Interviewer: The target is a bacterial AAA family ATPase: MQDYQFKNDLIERKQYMQMLRNLKDQNIIKVISGVRRCGKSTLLQMFAKELLQNSVESEQIQFLNFEDLDTHALGDIFQIHTHITERLVPDKMNYIFLDEVQTIKDFQRLVDSLFIKNNCDVYITGSNAYLLSGELATLLTGRYIEISILPLQFCEYYELTILFSPNLSKNETLANYLQEGGIPVS

The starting minibinder is: MEEEIERAVAMLKRVFNGDLEFISERREEGVYTLEFRSGNFIIIIRAYDNDAVKITIRLANEARQ

In silico complex, binder last:
Amino acid sequence: MQDYQFKNDLIERKQYMQMLRNLKDQNIIKVISGVRRCGKSTLLQMFAKELLQNSVESEQIQFLNFEDLDTHALGDIFQIHTHITERLVPDKMNYIFLDEVQTIKDFQRLVDSLFIKNNCDVYITGSNAYLLSGELATLLTGRYIEISILPLQFCEYYELTILFSPNLSKNETLANYLQEGGIPVS
Amino acid sequence: MEEEIERAVAMLKRVFNGDLEFISERREEGVYTLEFRSGNFIIIIRAYDNDAVKITIRLANEARQ
């Protein structure tokens, strides 16, 4: 009976991927929200890989992780904007992935400027506290959809753990899950 | 605000190929909330008194099982 729950983990990830496929190329900003270690960045990386497998050229994809010091070395939102726009491929859709945007002051201005260009399909992630603020809803109203990824269920955690620590047993993985992600501070 | 909500619903109908089932609406403390379902997805539109509109999509709880 419990073994059937692991198959649901793969189905759930396929459903998030199907949502991204449905939203692809729509004139709307895609916001991925969720707690740390919920797989936000991994989901977007999987989607970018799928784009490459489906006739999108690597030059049409830009992936910027704002927790990365090399990305912060680009400077403020105006310098980041210039970096992105100089690399846009003319006459094709460009897929722009901005990961952990809450670390950049005034990032909504960057995103809005990219969004209005008509050849940018924009995907962002950030922390729930920032992305749930009413200020974001006011600044980007009507221009974004938030895809909320709930905290990892054990089946999702187990799958990720097998990828990185393949020798752990299911019981050992459950113990680790209860330690890390199963008990929120109330 | 009604116009922004109508635009949001029209866009969602396009994204979900017309498969958008109305579930509920409620008004609380400056927030008007509309809830829809499409397959295993729950779609929530929140309209605030400052005319901001937020759209959230998540998997339904039973779909996570």

Designer: Every structure and outcome here comes from a prediction model and its scoring of the interface, with nothing measured in a lab.

Interviewer: The first mutant is F16K+I55H. In the binder, helical Phe16 rests on the target's Met19, and strand residue Ile55 on its Ile145. What happens?

Designer: It is far inferior by the score, and the model cannot place it reliably. Putting charged or polar groups against hydrophobic partners is a likely cause, though either substitution could be responsible. The starting design remains the template.

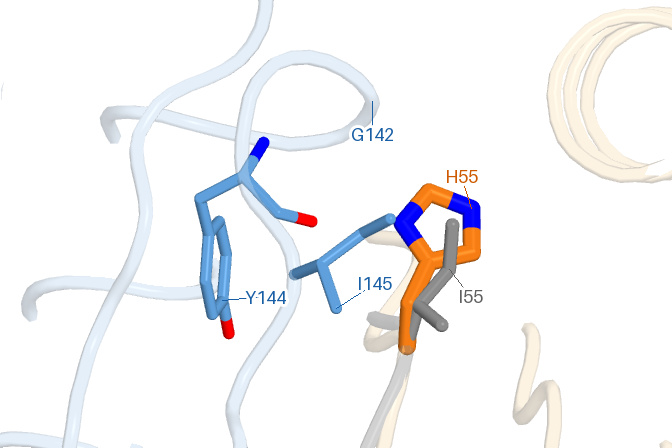
I55H beside target Gly142, Tyr144 and Ile145, with the old side chain gray, the new one orange and target residues blue. Only one of the repeated predictions is pictured each time, with dashes for its possible hydrogen bonds; the discussion ignores those that don't recur across predictions.

Interviewer: What about F41W+K54T+I57V? On the binder's strands, Phe41 touches target Gln15 and Met19, Lys54 forms a salt bridge with Glu146, and Ile57 meets Met19 and Ile145.

Designer: This one is superior and becomes the template. Trp41 adds target Tyr16, Thr54 lies against Ala137 and Tyr144, and Val57 trades Met19 for Ile147. Binder Thr56 now hydrogen-bonds to target Glu146. Broader packing may outweigh the lost salt bridge, but no single substitution can be credited.

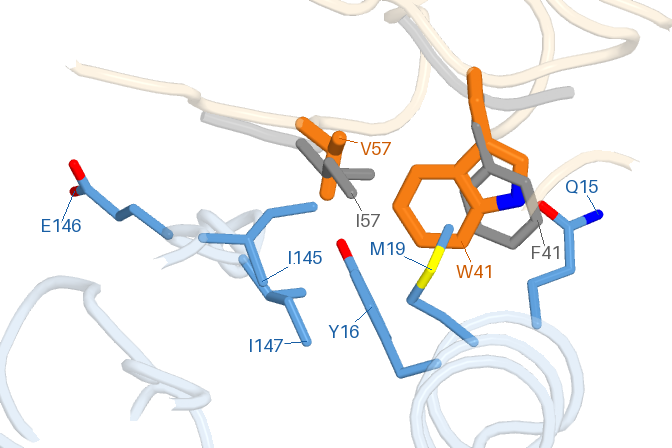
I57V and F41W with target Gln15, Tyr16, Met19, Ile145 and Ile147.

Interviewer: Next is R14K+A52M+R64H. Binder Arg14 grazes target Gln26, and Ala52 touches Ala137. Arg64, in the tail, contacts the target around Leu150 and pairs with Glu156, but sits near the like-charged Arg13.

Designer: The score is about level, so the template stays. Lys14 has no lasting contact, Met52 extends to target Thr138 and Thr141, and His64 hydrogen-bonds to Gln153. Gains and losses may cancel, or the tail's salt bridge may matter little.

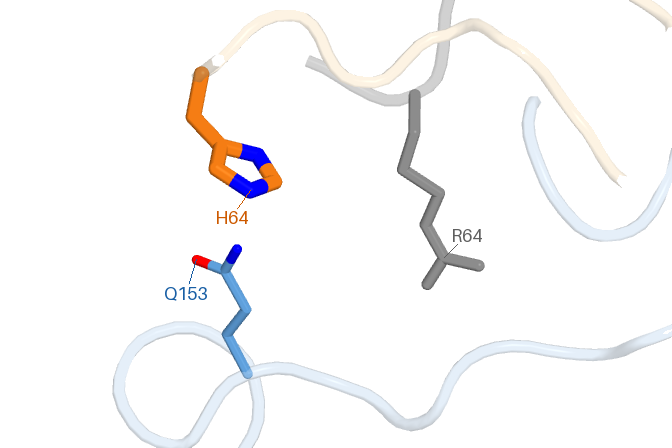
R64H near target Gln153, with the old binder laid onto the new pose.

Interviewer: And V15E+A52P+I55D? Binder Val15 sits against target Leu23, Ala52 against Ala137, and Ile55 against Ile145.

Designer: Far inferior, with no dependable docking position. Burying acidic groups against hydrocarbon is costly, and proline could disturb the strand that pairs with the target. Any of these might explain it.

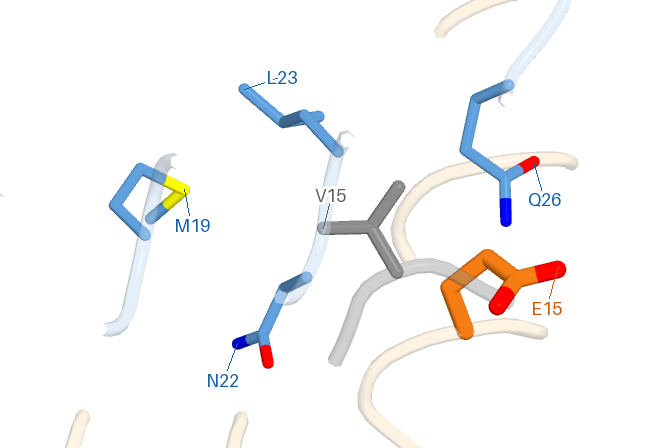
V15E, laid onto the earlier pose, with target Met19, Asn22, Leu23 and Gln26.

Interviewer: How does V15S+W41N+T54Y fare? Binder Val15 touches target Leu23, Trp41 covers Gln15, Tyr16 and Met19, and Thr54 meets Ala137 and Tyr144.

Designer: By the score it is inferior. Ser15 shifts to target Asn22, and Asn41 only brushes Met19. Tyr54 reaches Leu132 and hydrogen-bonds to Glu146, and new backbone bonds form with Tyr144, but these apparently cannot repay the lost hydrophobic cover.

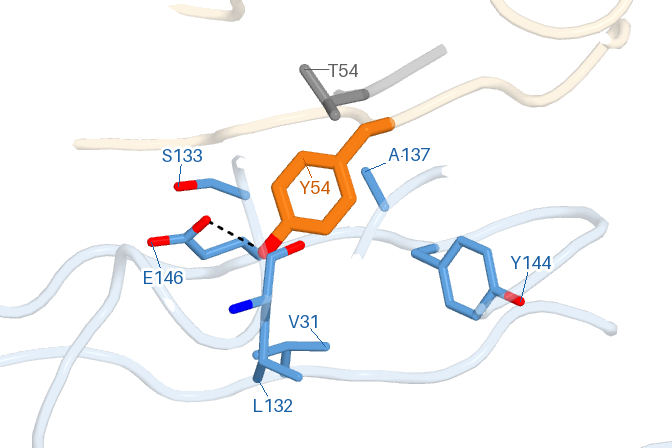
T54Y among target Leu132, Ala137, Tyr144 and Glu146.

Interviewer: Take N40T+W41M+L59N. The binder's loop residue Asn40 skims target Gln15, while Trp41 and Leu59 both lean on Gln15 and Tyr16.

Designer: The result is far inferior. Thr40 stays marginal, Met41 keeps only target Met19, and Asn59 makes just glancing contacts. Neither Gln15 nor Tyr16 is well covered now, which probably accounts for the drop.

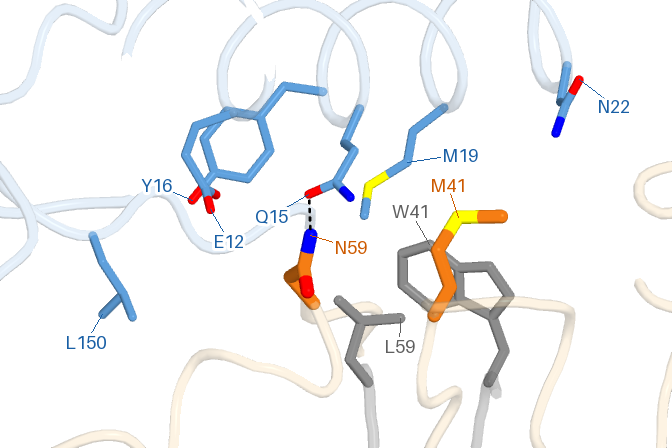
W41M and L59N facing target Glu12, Gln15, Tyr16 and Met19.

Interviewer: Then E4M+V57L+N61Q. Binder Glu4 is just within reach of target Thr141 and Gly142, Val57 lies on Ile145 and Ile147, and Asn61 grazes Leu150.

Designer: There is no real difference, and the template is kept. Met4 settles on target Thr141, Leu57 adds Met19, and Gln61 loses touch. Position 57 seems to accept several aliphatic side chains, with its backbone bonds to target Glu146 and Ser148 intact.

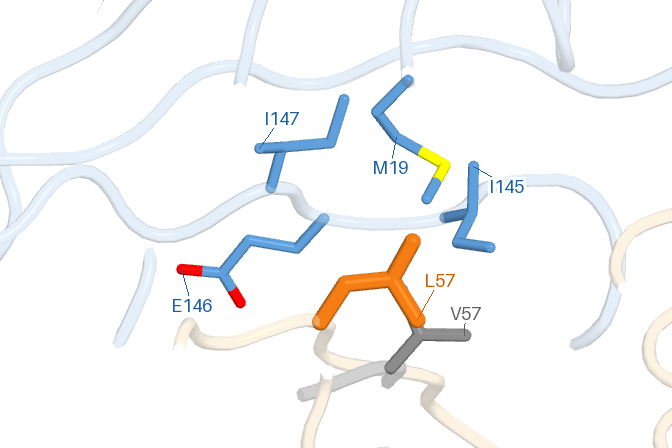
V57L with target Met19, Ile145, Glu146 and Ile147.

Interviewer: What of N40Y+W41Q+R58L? Binder Asn40 and Arg58 lightly touch target Gln15 and Ser148 respectively, and Trp41 spans Gln15, Tyr16 and Met19.

Designer: That mutant scores as far inferior. Tyr40 and Leu58 hardly engage, Gln41 retains only target Met19, and binder Phe16 loses Met19. Every mutant lacking the ring at 41 has fallen, which suggests it matters, although other substitutions always came along.

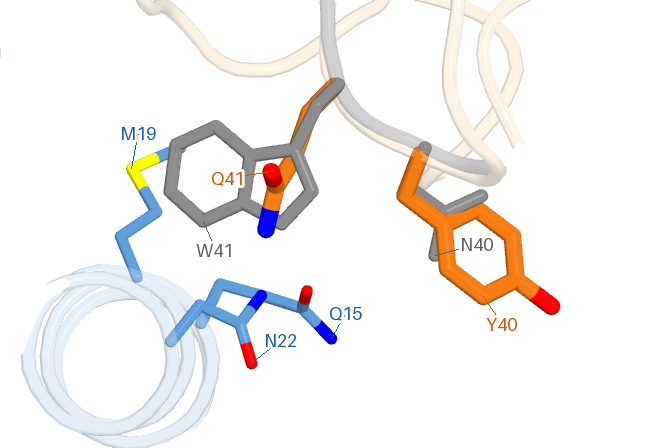
W41Q and N40Y near target Gln15, Met19 and Asn22, with the old binder laid onto the new pose.

Interviewer: Consider E4H+N50I+N61V. The binder's Asn50, in a loop, hydrogen-bonds to target Thr138, while Glu4 and Asn61 sit at the fringes of Thr141 and Leu150.

Designer: It roughly ties with the template and is not adopted. All the new side chains merely brush the target. The hydrogen bond to Thr138 goes at no evident cost, perhaps because water can satisfy such an edge site equally well.

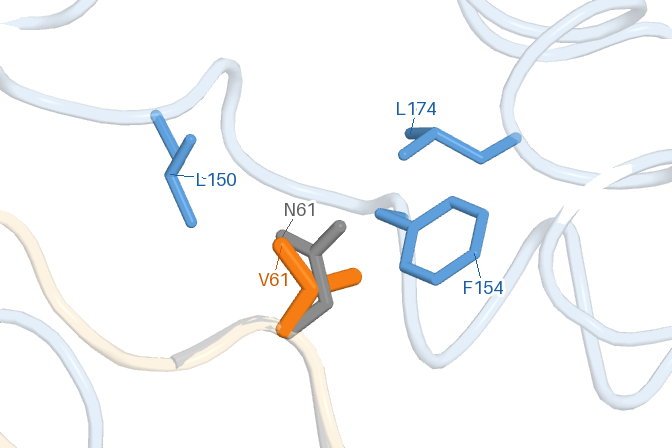
N61V near target Leu150, Phe154 and Leu174, with the old binder laid onto the new pose.

Interviewer: And M11F+I55M? Met11, on the binder's helix, touches target Ile28. Ile55 rests on Ile145 and pairs its backbone with Glu146.

Designer: Superior by the score, so both are carried forward. Phe11 bridges target Leu23 and Ile28. Met55 keeps the backbone pairing, though its contact with Ile145 fades in this structure. The ring may fill the hydrophobic patch better, but the pair's effects can't be separated.

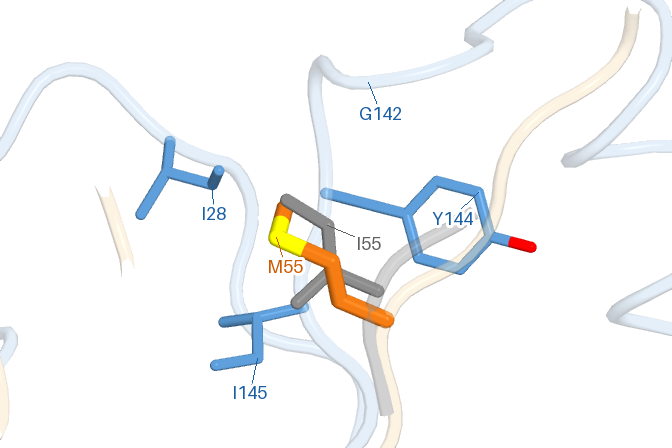
I55M beside target Ile28, Gly142, Tyr144 and Ile145.

Interviewer: Now V15I+A52V+T56K. Binder Val15 contacts target Leu23, Ala52 contacts Ala137, and Thr56 hydrogen-bonds to Glu146.

Designer: The score rates it superior, making it the template. Ile15 reaches target Met19, Asn22 and Leu23, Val52 adds Thr141, and Lys56 lies along Glu146 without the hydrogen bond. Binder Arg14 gains a hydrogen bond to target Gln26, and binder Tyr48 meets Ala137. Slightly larger hydrophobic groups plausibly close gaps, even as binder Val53 loses its backbone bonds.

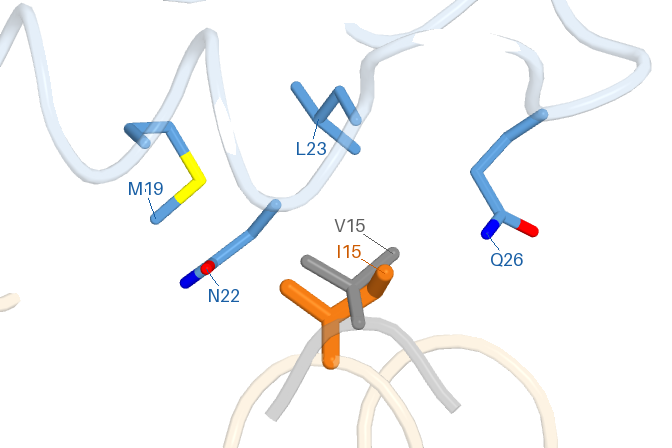
V15I against target Met19, Asn22, Leu23 and Gln26.

Interviewer: What does L12I+L59Y+R64K do? Binder Leu12 and Arg64 only graze target Ile145 and Pro151 respectively, while Leu59 lies on Glu12, Gln15 and Tyr16.

Designer: It comes out inferior. Tyr59 keeps those partners and adds a backbone hydrogen bond to Tyr16, while Ile12 and Lys64 remain peripheral. However, binder Ile15 loses target Met19 and Asn22, and Phe11 loses Gln26. The binder's helix may be seated less well, though the cause is unclear.

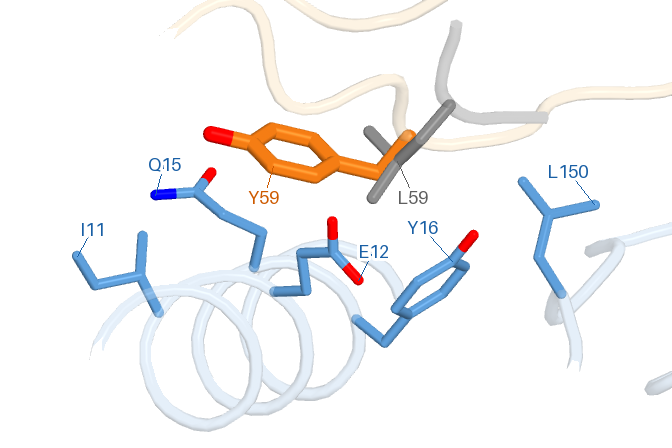
L59Y with target Glu12, Gln15, Tyr16 and Leu150.

Interviewer: How about E29P+E62Q+A63P? None of these binder loop residues has a persistent contact with the target.

Designer: The score is essentially unmoved, and the template stands. The replacements also stay clear of the target, so these loops appear to tolerate proline and lost charge.

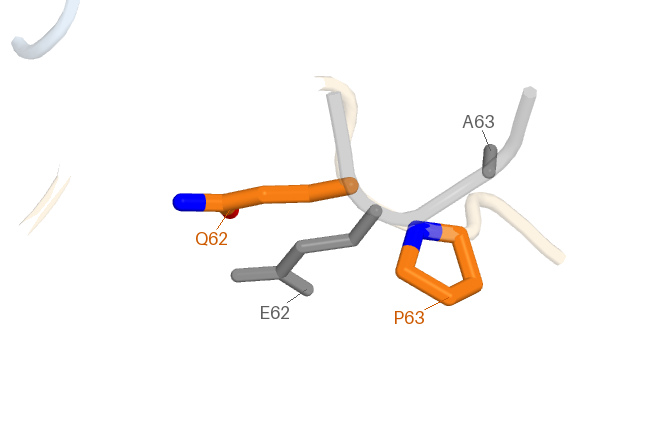
A63P and E62Q, with no target residue close enough to draw.

Interviewer: And V52I+E62Q+A63P? It repeats those tail substitutions and alters binder Val52, which touches target Ala137 and Thr141.

Designer: Again it is about even, and nothing is carried forward. Ile52 has the same partners as valine, so its extra carbon seems to find nothing more to cover.

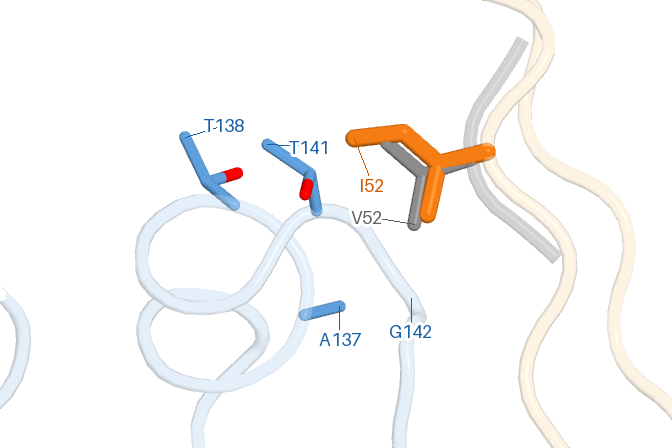
V52I by target Ala137, Thr138, Thr141 and Gly142.

Interviewer: Next, F11V+M55H+V57Y. Binder Phe11 spans target Leu23, Gln26 and Ile28. In the template's current structure, Met55 touches Ile145 and Val57 touches Ile147.

Designer: This is far inferior, and the model settles on no trustworthy complex. Valine might leave a gap, histidine brings polarity to a hydrophobic site, and tyrosine could crowd the paired strands. Those are inferences, as there are no contacts to inspect.

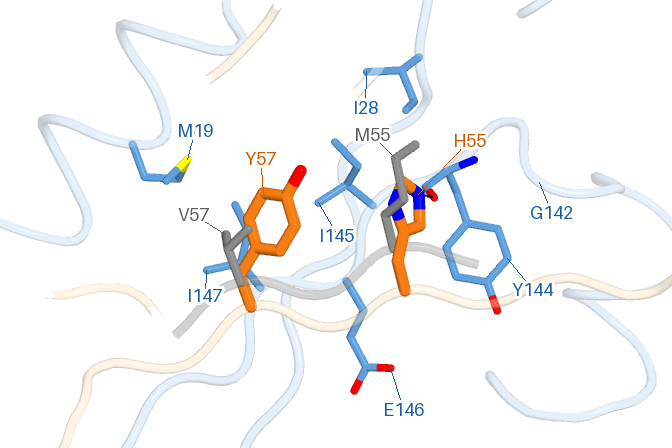
V57Y and M55H with target Met19, Ile28, Ile145 and Ile147.

Interviewer: What about M1N+V52I? Binder Met1 makes no regular contact, and Val52 sits on target Ala137 and Thr141.

Designer: The score hardly changes, so the template holds. Asn1 stays free and Ile52 keeps the same contacts, further suggesting that valine and isoleucine are interchangeable here.

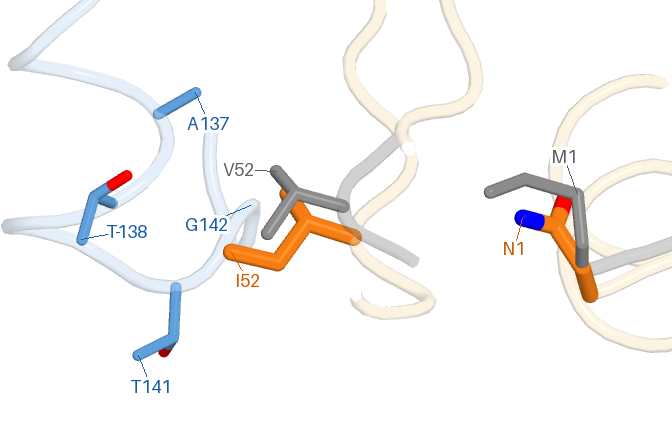
V52I near target Ala137, Thr138, Thr141 and Gly142, in the mutant that also carries M1N.

Interviewer: And V52A+M55I, restoring the original residues? Binder Val52 contacts target Ala137 and Thr141, and Met55 contacts Ile145.

Designer: The score finds it inferior. Ile55 preserves the Ile145 contact and backbone pairing, but Ala52 scarcely reaches its partners. Binder Tyr48 also loses target Ala137, and Ile15 loses Met19. The smaller residue at 52 is the more visible suspect, though M55I may contribute.

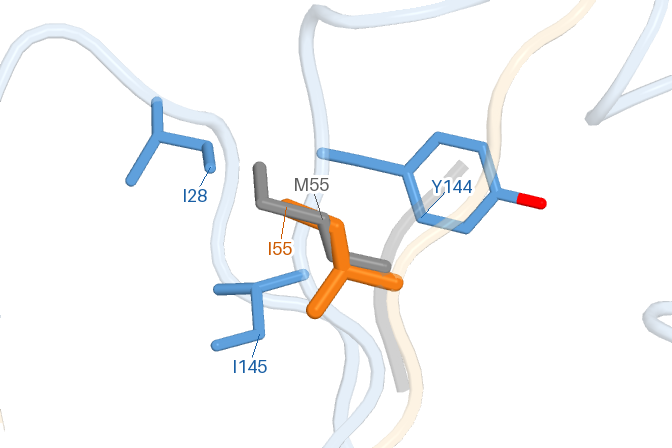
M55I beside target Ile28, Tyr144 and Ile145.

Interviewer: Which design is best overall?

Designer: The one carrying M11F+V15I+F41W+A52V+K54T+I55M+T56K+I57V. It is far superior to the start by the score, and its predicted interface is confident. Its sequence is: MEEEIERAVAFLKRIFNGDLEFISERREEGVYTLEFRSGNWIIIIRAYDNDVVTMKVRLANEARQ

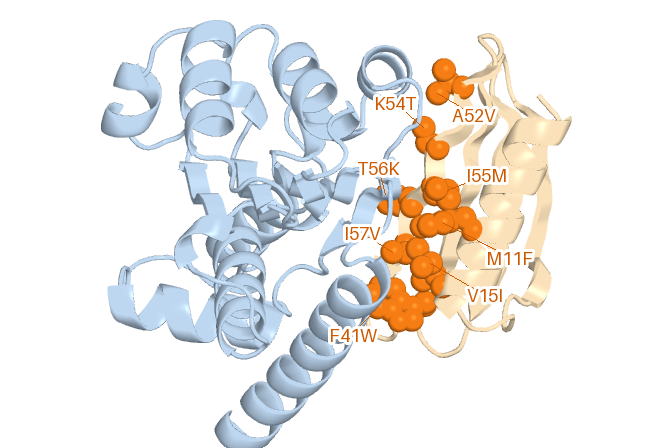
The final complex, target pale blue and binder pale orange, with side chains that differ from the start as orange spheres.

Interviewer: What does this target want from a binder?

Designer: The predictions favor a strand whose backbone, at binder positions 55 and 57, pairs with target Glu146 and Ser148, surrounded by hydrophobic packing. That strand does best with methionine at 55 over target Ile145, a modest aliphatic residue at 57 over Ile147, and valine or isoleucine at 52 against Ala137 and Thr141. Thr54 and Lys56 accompany these, with neither tested alone.

On the binder's helix, the predictions favor Phe11, Ile15 and Phe16, covering target Met19, Leu23 and Ile28. They also favor the large ring of Trp41, with Leu59, over target Gln15 and Tyr16. Most of this evidence comes from combined substitutions, but it argues against charged or polar residues at 15, 16, 55 and 59, and against giving up the ring at 41. Changes confined to outlying loops and chain ends appear to offer little.